User: Which surface of the target, a GatB/YqeY domain-containing protein from the unclassified Parcubacteria group, does this 91-residue minibinder cover?

Target: MNLKETINQDLKDALRNKEELKVSVFRMLLSALANKEIELMKKTQGLSEEEAGQVLKKEIKNRKKSIEAFQQGGREDLVQKEEKEKEILEKYLPPE

Starting binder: DEEEREEIENLKFQLNRMLERVKEWSYAIKKSGKFTEFDLYALKSERRRLIRVYQLYRPFIKDKEAADSLYKLYIKVKNYINSLIKYLENN

Predicted structure:
């Protein structure tokens, strides 16, 4: 299964199990993938796995940047949420 | 028709999500009294993303009532972000 198919399947499981944070994160990632498809004019064929992987990596990187800045600013209230979202996304990175 | 309905739902979801996140952000800042230059930078980045996402989907929305509704939502989110930016610049 490609990344999009895997996220769609895991979204179904998260909905069944009422895992609200996972549902929110998966819907956000699917939206980011859809945005990239439109940007690249690939709505019919979809993204390559490399392109989908880059979208995932960008979402993780954005959260890493926010966590660092919020920690430096003493904004622990915002750090905790960003960390949980990042951890959910990181599970879908290919092994190095 | 079905493709258009999907695009309407995708844009609506993203706009509502942005609004909720900015409201949570505003509440956290006002409750704690704490913000940094990063908050201002990130809000301006979010405003750019809002504009980009709206422009990305707008051409696919032909239904006039849906387009009007989504435009109103887009303006609501944009005004909220601008107000928060202005608040941070003045405090």
């Amino acid at each position: 299964m490609n990344l999009k198919e895997t996220i769609n399947q895991d979204l179904k499981d998260a909905l069944r199990n009422k895992e609200e944070l996972k549902v929110s994160v998966f819907r956000m990632l699917l939206s980011a993938l859809a945005n990239k498809e439109i940007e690249l004019m690939k709505k019919t064929q979809g993204l390559s796995e490399e392109e989908a992987g880059q979208v995932l990596k960008k979402e993780i990187k954005n959260r890493k940047k926010s966590i660092e800045a919020f920690q430096q600013g003493g904004r622990e209230d915002l750090v905790q949420k960003e960390e949980k979202e990042k951890e959910i996304l990181e599970k879908y990175l290919p092994p190095e | 028709d079905e493709e258009e309905r999907e695009e309407i739902e995708n844009l609506k979801f993203q706009l509502n999500r942005m609004l909720e996140r900015v409201k949570e952000w505003s509440y956290a800042i006002k409750k704690s009294g704490k913000f940094t230059e990063f908050d201002l930078y990130a809000l301006k980045s979010e405003r750019r993303r809002l504009i980009r996402v709206y422009q990305l989907y707008r051409p696919f929305i032909k239904d006039k009532e849906a387009a009007d509704s989504l435009y109103k939502l887009y303006i609501k989110v944009k005004n909220y972000i601008n107000s928060l930016i202005k608040y941070l610049e003045n405090n």

Reply: It covers a mostly helical surface that mixes charged, polar and hydrophobic side chains, using two helices and their connecting loop. All structures and outcomes here come from computational prediction, not from experiments.

User: Binder F13, in helix 1, rests against target R27 and S31. How does F13V affect complex formation?

Reply: Complex formation is predicted to be disfavoured. Valine makes no lasting contact, probably because it lacks the ring's reach, and binder K34 loses its backbone hydrogen bond to target R75.

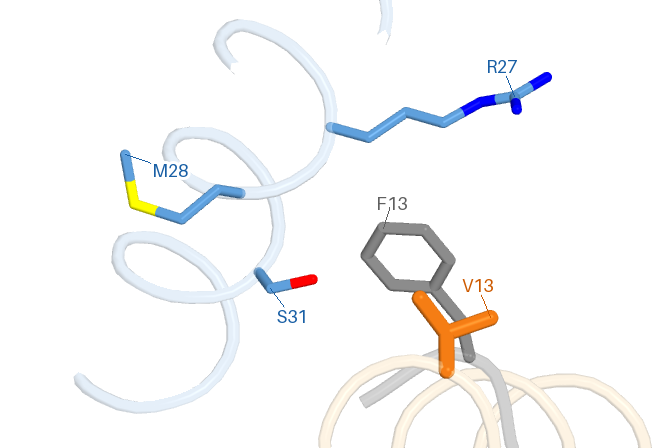
F13V beside target R27, M28 and S31, with the old side chain gray, the new one orange and target residues blue. Throughout, dashed lines are the polar contacts of just the one model drawn; the description keeps to bonds found in a majority of the models.

User: Binder Q14, in helix 1, touches target S31 and hydrogen-bonds to N35. Is Q14K good or bad for binding?

Reply: Very bad, by prediction. No reliable bound arrangement emerges, so it is only an inference that this spot suits a neutral amide better than a longer, charged side chain.

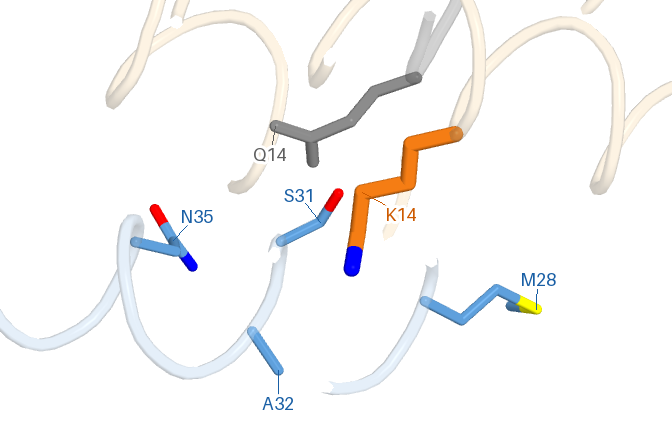
Q14K with target M28, S31, A32 and N35.

User: Binder F60, in helix 2, leans on target I38. Which way does F60Y shift affinity?

Reply: Upward; predicted affinity rises, and this candidate becomes the current lead. Tyrosine still meets I38, while binder R17 gains a hydrogen bond to target S24 and binder I29 reaches target R75. These distant gains may reflect a subtle repositioning.

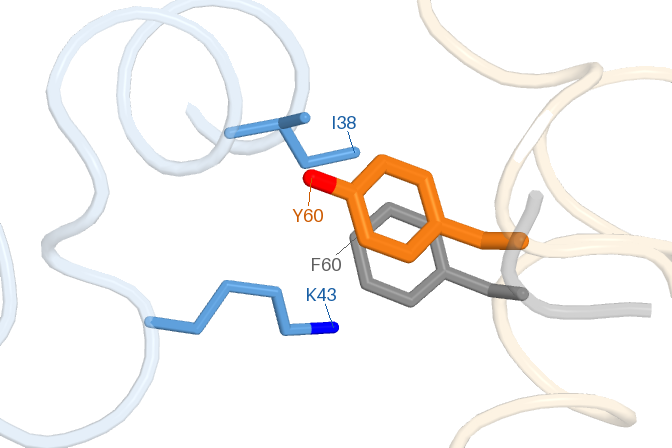
F60Y with target I38 and K43.

User: Binder E7, in helix 1, forms a salt bridge with target K43. Does E7R gain or lose affinity against the current lead?

Reply: It loses predicted affinity. Arginine lies against target I38 with its positive charge near K43, which may repel it. Contacts from binder I29 to target R75 and binder F38 to target Q72 also disappear.

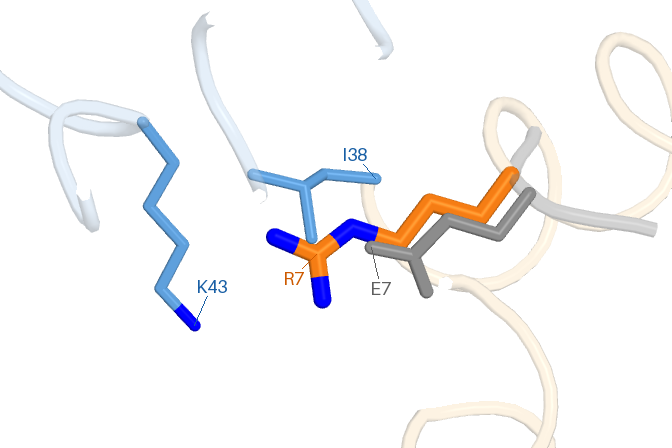
E7R with target I38 and K43.

User: Binder R21, in helix 1, hydrogen-bonds to target S66 and pairs with E82. Is R21K a stronger binder?

Reply: No, it is predicted to bind about as well, so arginine stays. Lysine drops the S66 bond and sits near positive target R63, but keeping the E82 salt bridge may suffice.

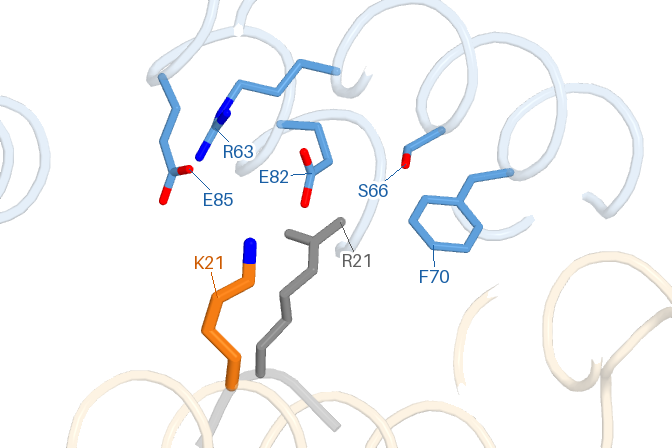
R21K with target R63, S66 and E82.

User: Binder A42, in helix 2, only grazes target A69. Should A42L be avoided?

Reply: No, it boosts predicted binding and joins F60Y in the current lead. Leucine nestles against target K65, plausibly filling space that alanine leaves empty. Binder F38 trades target Q72 for K65, and binder T36 gains a hydrogen bond to Q72.

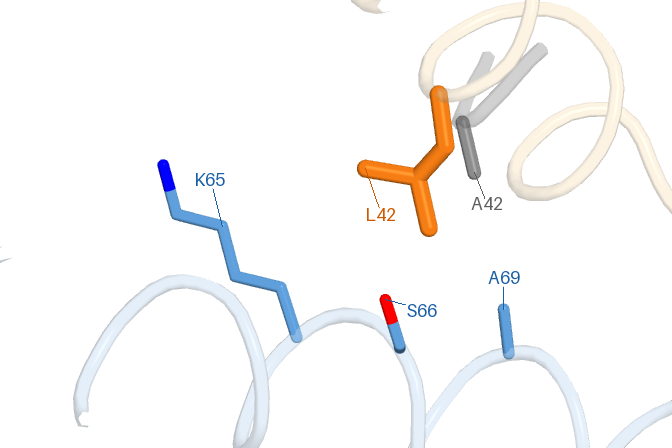
A42L with target K65, S66 and A69.

User: Binder D39, in helix 2, has a salt bridge to target R75. What does D39E do to complex formation?

Reply: Complex formation is predicted to be disfavoured. Glutamate keeps the bridge and touches target F70, but its extra length may unsettle the surrounding fit. Despite some other new contacts, binder R21, A28 and K34 lose their links to target S66, R75 and G73, respectively.

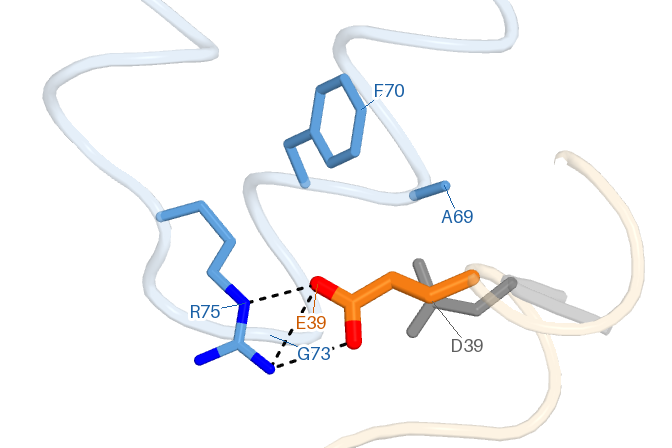
D39E with target F70, G73 and R75.

User: Binder S45, in helix 2, has no consistent target contact. Is S45D good or bad for binding?

Reply: Neither, according to the prediction. Aspartate finds no partner either, which probably explains why the added charge matters little.

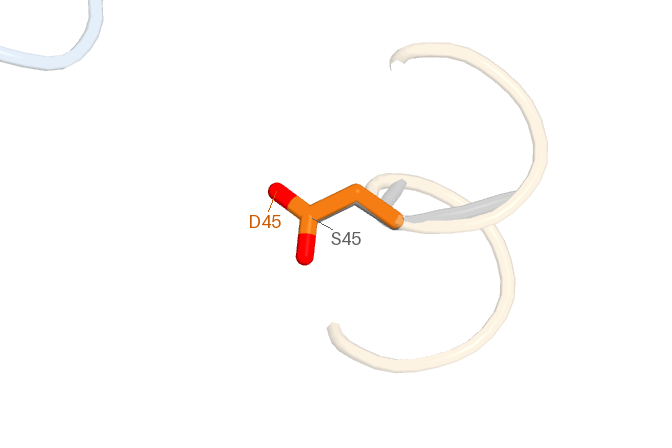
S45D, with no target residue near enough to show.

User: Binder Q55, in helix 2, also lacks a stable partner on the target. In which direction does Q55N move affinity?

Reply: Neither; predicted affinity is essentially unchanged. The shorter amide likewise stays clear of the target.

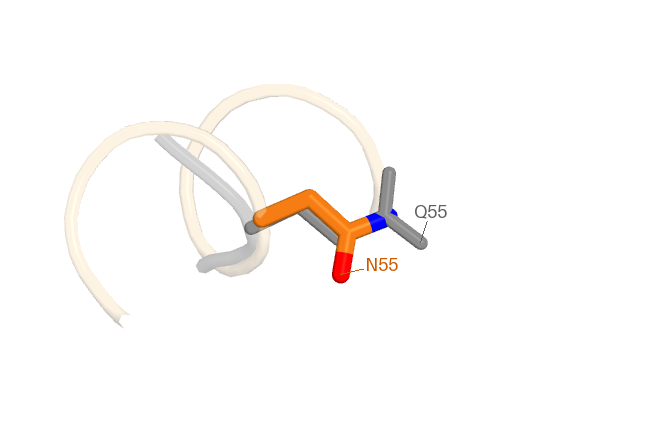
Q55N, with no target residue within drawing range.

User: Binder R17, in helix 1, hydrogen-bonds to target S24, covers M28 and pairs with E85, close to positive R63. Does R17Y gain or lose affinity?

Reply: Neither; computed affinity is conserved. Tyrosine still covers M28 and hydrogen-bonds to R63 and E85. Those bonds and reduced repulsion may offset the lost salt bridge and S24 bond.

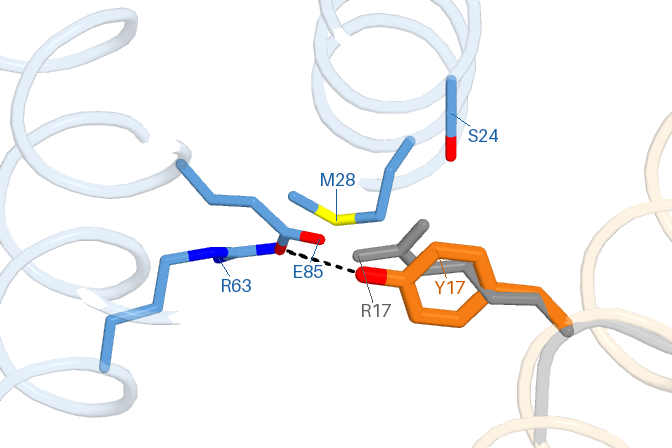
R17Y with target S24, M28, R63 and E85.

User: With A42L in the current lead, binder E7 still pairs with target K43. Does E7R make a stronger binder here?

Reply: No, it is expected to bind about as well. Arginine now only skims target I38 and K43, while binder E3 gains packing against K43. The earlier penalty apparently depends on the surrounding design.

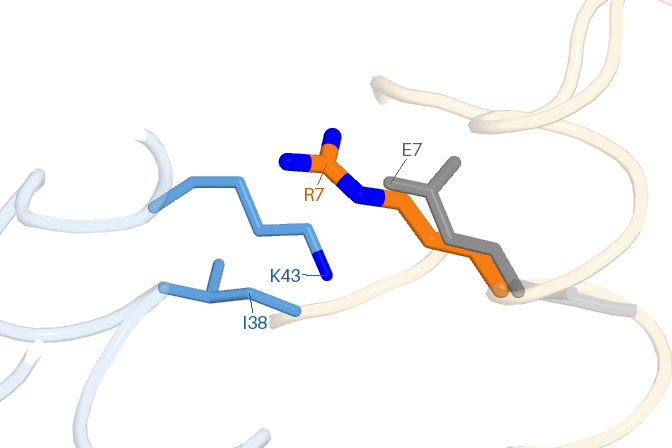
E7R beside target I38 and K43.

User: Binder K34, in the loop, touches target G73 and makes a backbone hydrogen bond to R75. Should K34L be avoided?

Reply: Yes, predicted binding drops sharply. The backbone bond survives, but the G73 contact goes, as do those from binder T36 to target Q72 and binder F38 to target K65. A branched, hydrophobic side chain may change how the loop sits.

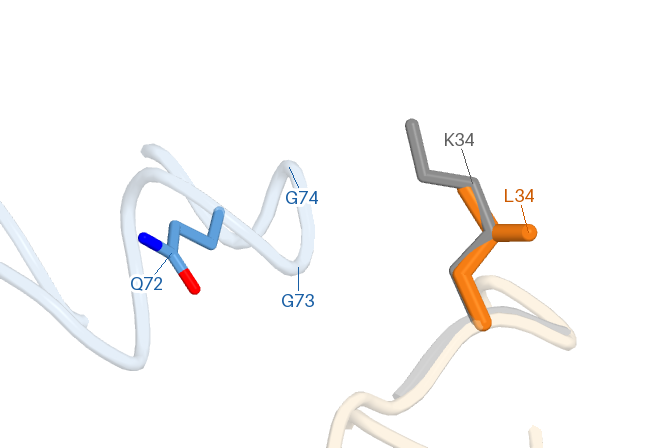
K34L with target Q72, G73 and G74.

User: Binder Y60 rests on target I38. What is the effect of Y60D on complex formation?

Reply: It is predicted to leave complex formation about the same. Aspartate exchanges that packing for a salt bridge to target K43, while binder R52 loses its bridge to target E39. The changes may cancel out, and tyrosine stays.

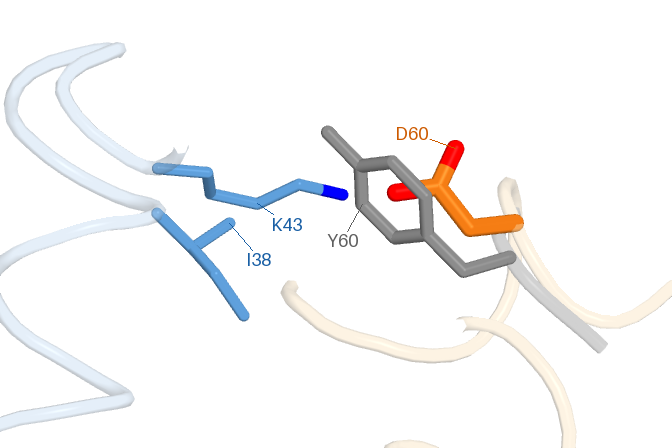
Y60D with target I38 and K43.

User: Binder Q14 still meets target S31 and hydrogen-bonds to N35. Is Q14W good or bad for binding?

Reply: Bad, with a large predicted loss. Tryptophan hardly engages either residue, and binder L56, T36 and F38 lose contacts with target N35, Q72 and K65, respectively. Together with Q14K, this suggests that the site needs glutamine's size and hydrogen bonding.

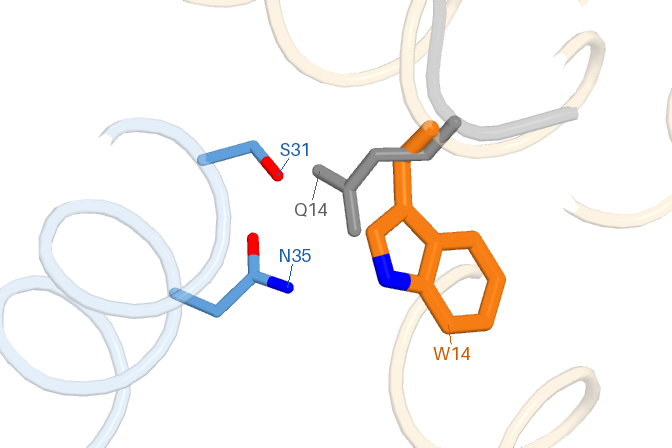
Q14W with target S31 and N35.

User: Binder R52, in helix 2, forms a salt bridge with target E39. Which way does R52K shift affinity?

Reply: Neither way; modelled affinity holds. Lysine preserves the bridge, so either positive side chain seems to serve.

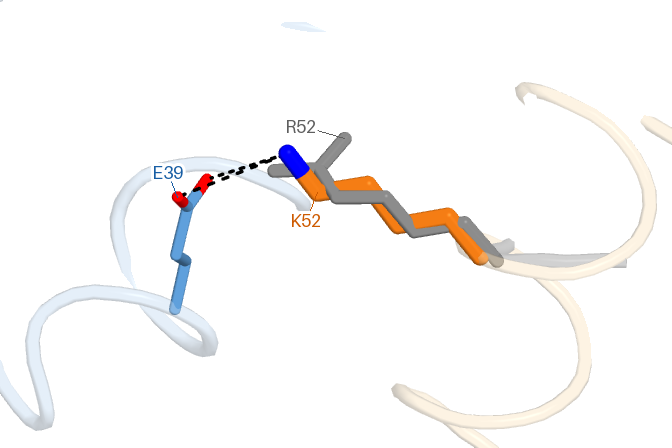
R52K with target E39.

User: Does E7L, replacing the binder glutamate paired with target K43, gain or lose affinity?

Reply: Neither; predicted affinity is conserved. Leucine merely brushes target I38 and K43, and binder Y60 slips off I38. The contacts do not explain why these losses cost so little.

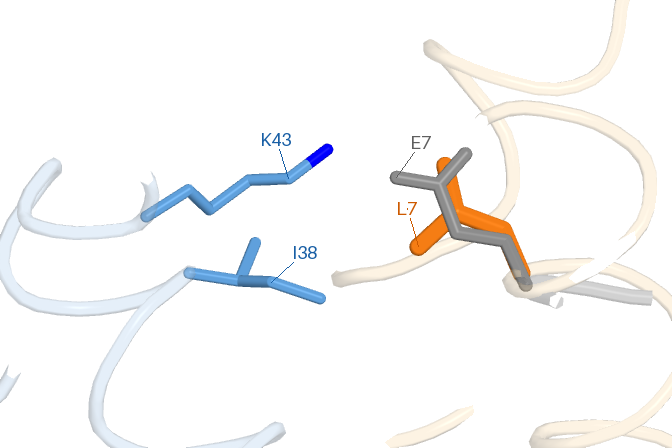
E7L with target I38 and K43.

User: Binder R17 engages target S24, M28 and E85, near R63. Is R17W a stronger binder?

Reply: No, predicted binding is similar. Tryptophan keeps the S24 hydrogen bond and M28 packing without the E85 bridge, and binder R49 gains a bridge to target E59. Arginine, tyrosine and tryptophan all cover M28, which may be this position's main job.

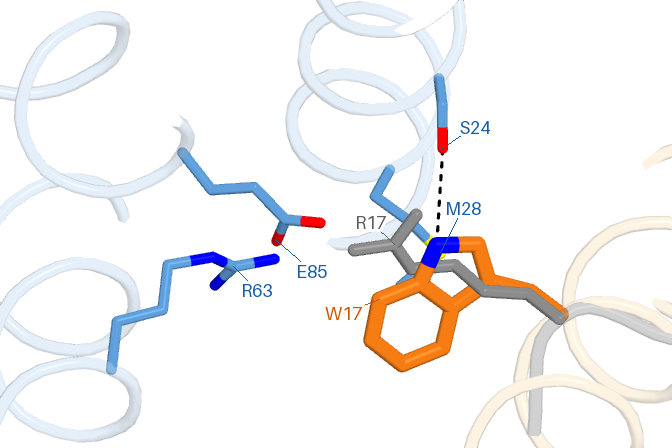
R17W with target S24, M28, R63 and E85.

User: E7Q removes the charge that binder E7 offers target K43. Should it be avoided?

Reply: Not necessarily; it is predicted to be neutral. Glutamine scarcely reaches K43, suggesting that this salt bridge is dispensable, perhaps because binder E3 also pairs with K43.

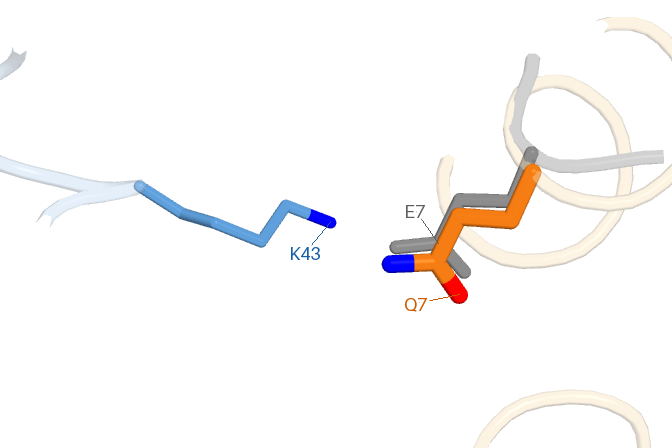
E7Q with target K43.

User: Which candidate is best overall?

Reply: F60Y+A42L, which is predicted to bind far better than the starting design. No other substitution is carried forward.

Final binder: DEEEREEIENLKFQLNRMLERVKEWSYAIKKSGKFTEFDLYLLKSERRRLIRVYQLYRPYIKDKEAADSLYKLYIKVKNYINSLIKYLENN

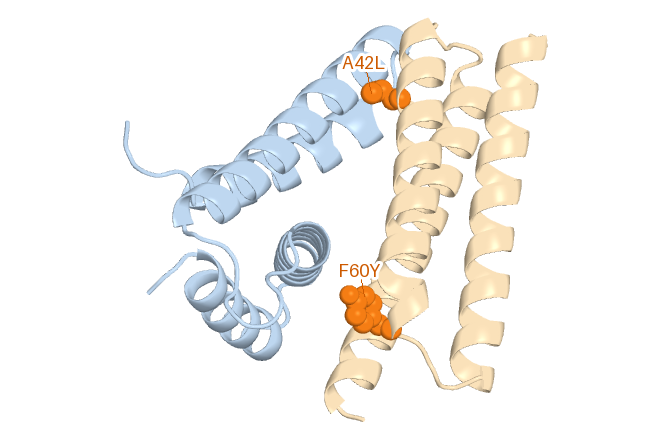
The final complex, with the target pale blue, the binder pale orange and the F60Y+A42L side chains as orange spheres.

User: What does this target want from a binder?

Reply: In helix 1, the predictions favour an aromatic F13 against target R27 and the amide of Q14 at target S31 and N35. Around the loop, they favour K34 beside target G73 and the short acid D39 paired with target R75. Further along helix 2, they prefer leucine at 42 against target K65, and tyrosine over phenylalanine at 60 against target I38, although aspartate does about as well through target K43.

Binder W25, A28, L56 and Y57 add packing on target F70, L78 and I38, but no candidate tests them. Position 17 accepts large side chains that cover target M28, positions 21 and 52 keep their salt bridges with lysine or arginine, and position 7 tolerates losing its charge. The substitutions at 45 and 55, off the interface, bring nothing.

The predictions argue against shrinking F13 to valine, putting lysine or tryptophan at 14, placing leucine at 34 or lengthening D39, and they suggest caution with a positive charge close to target K43.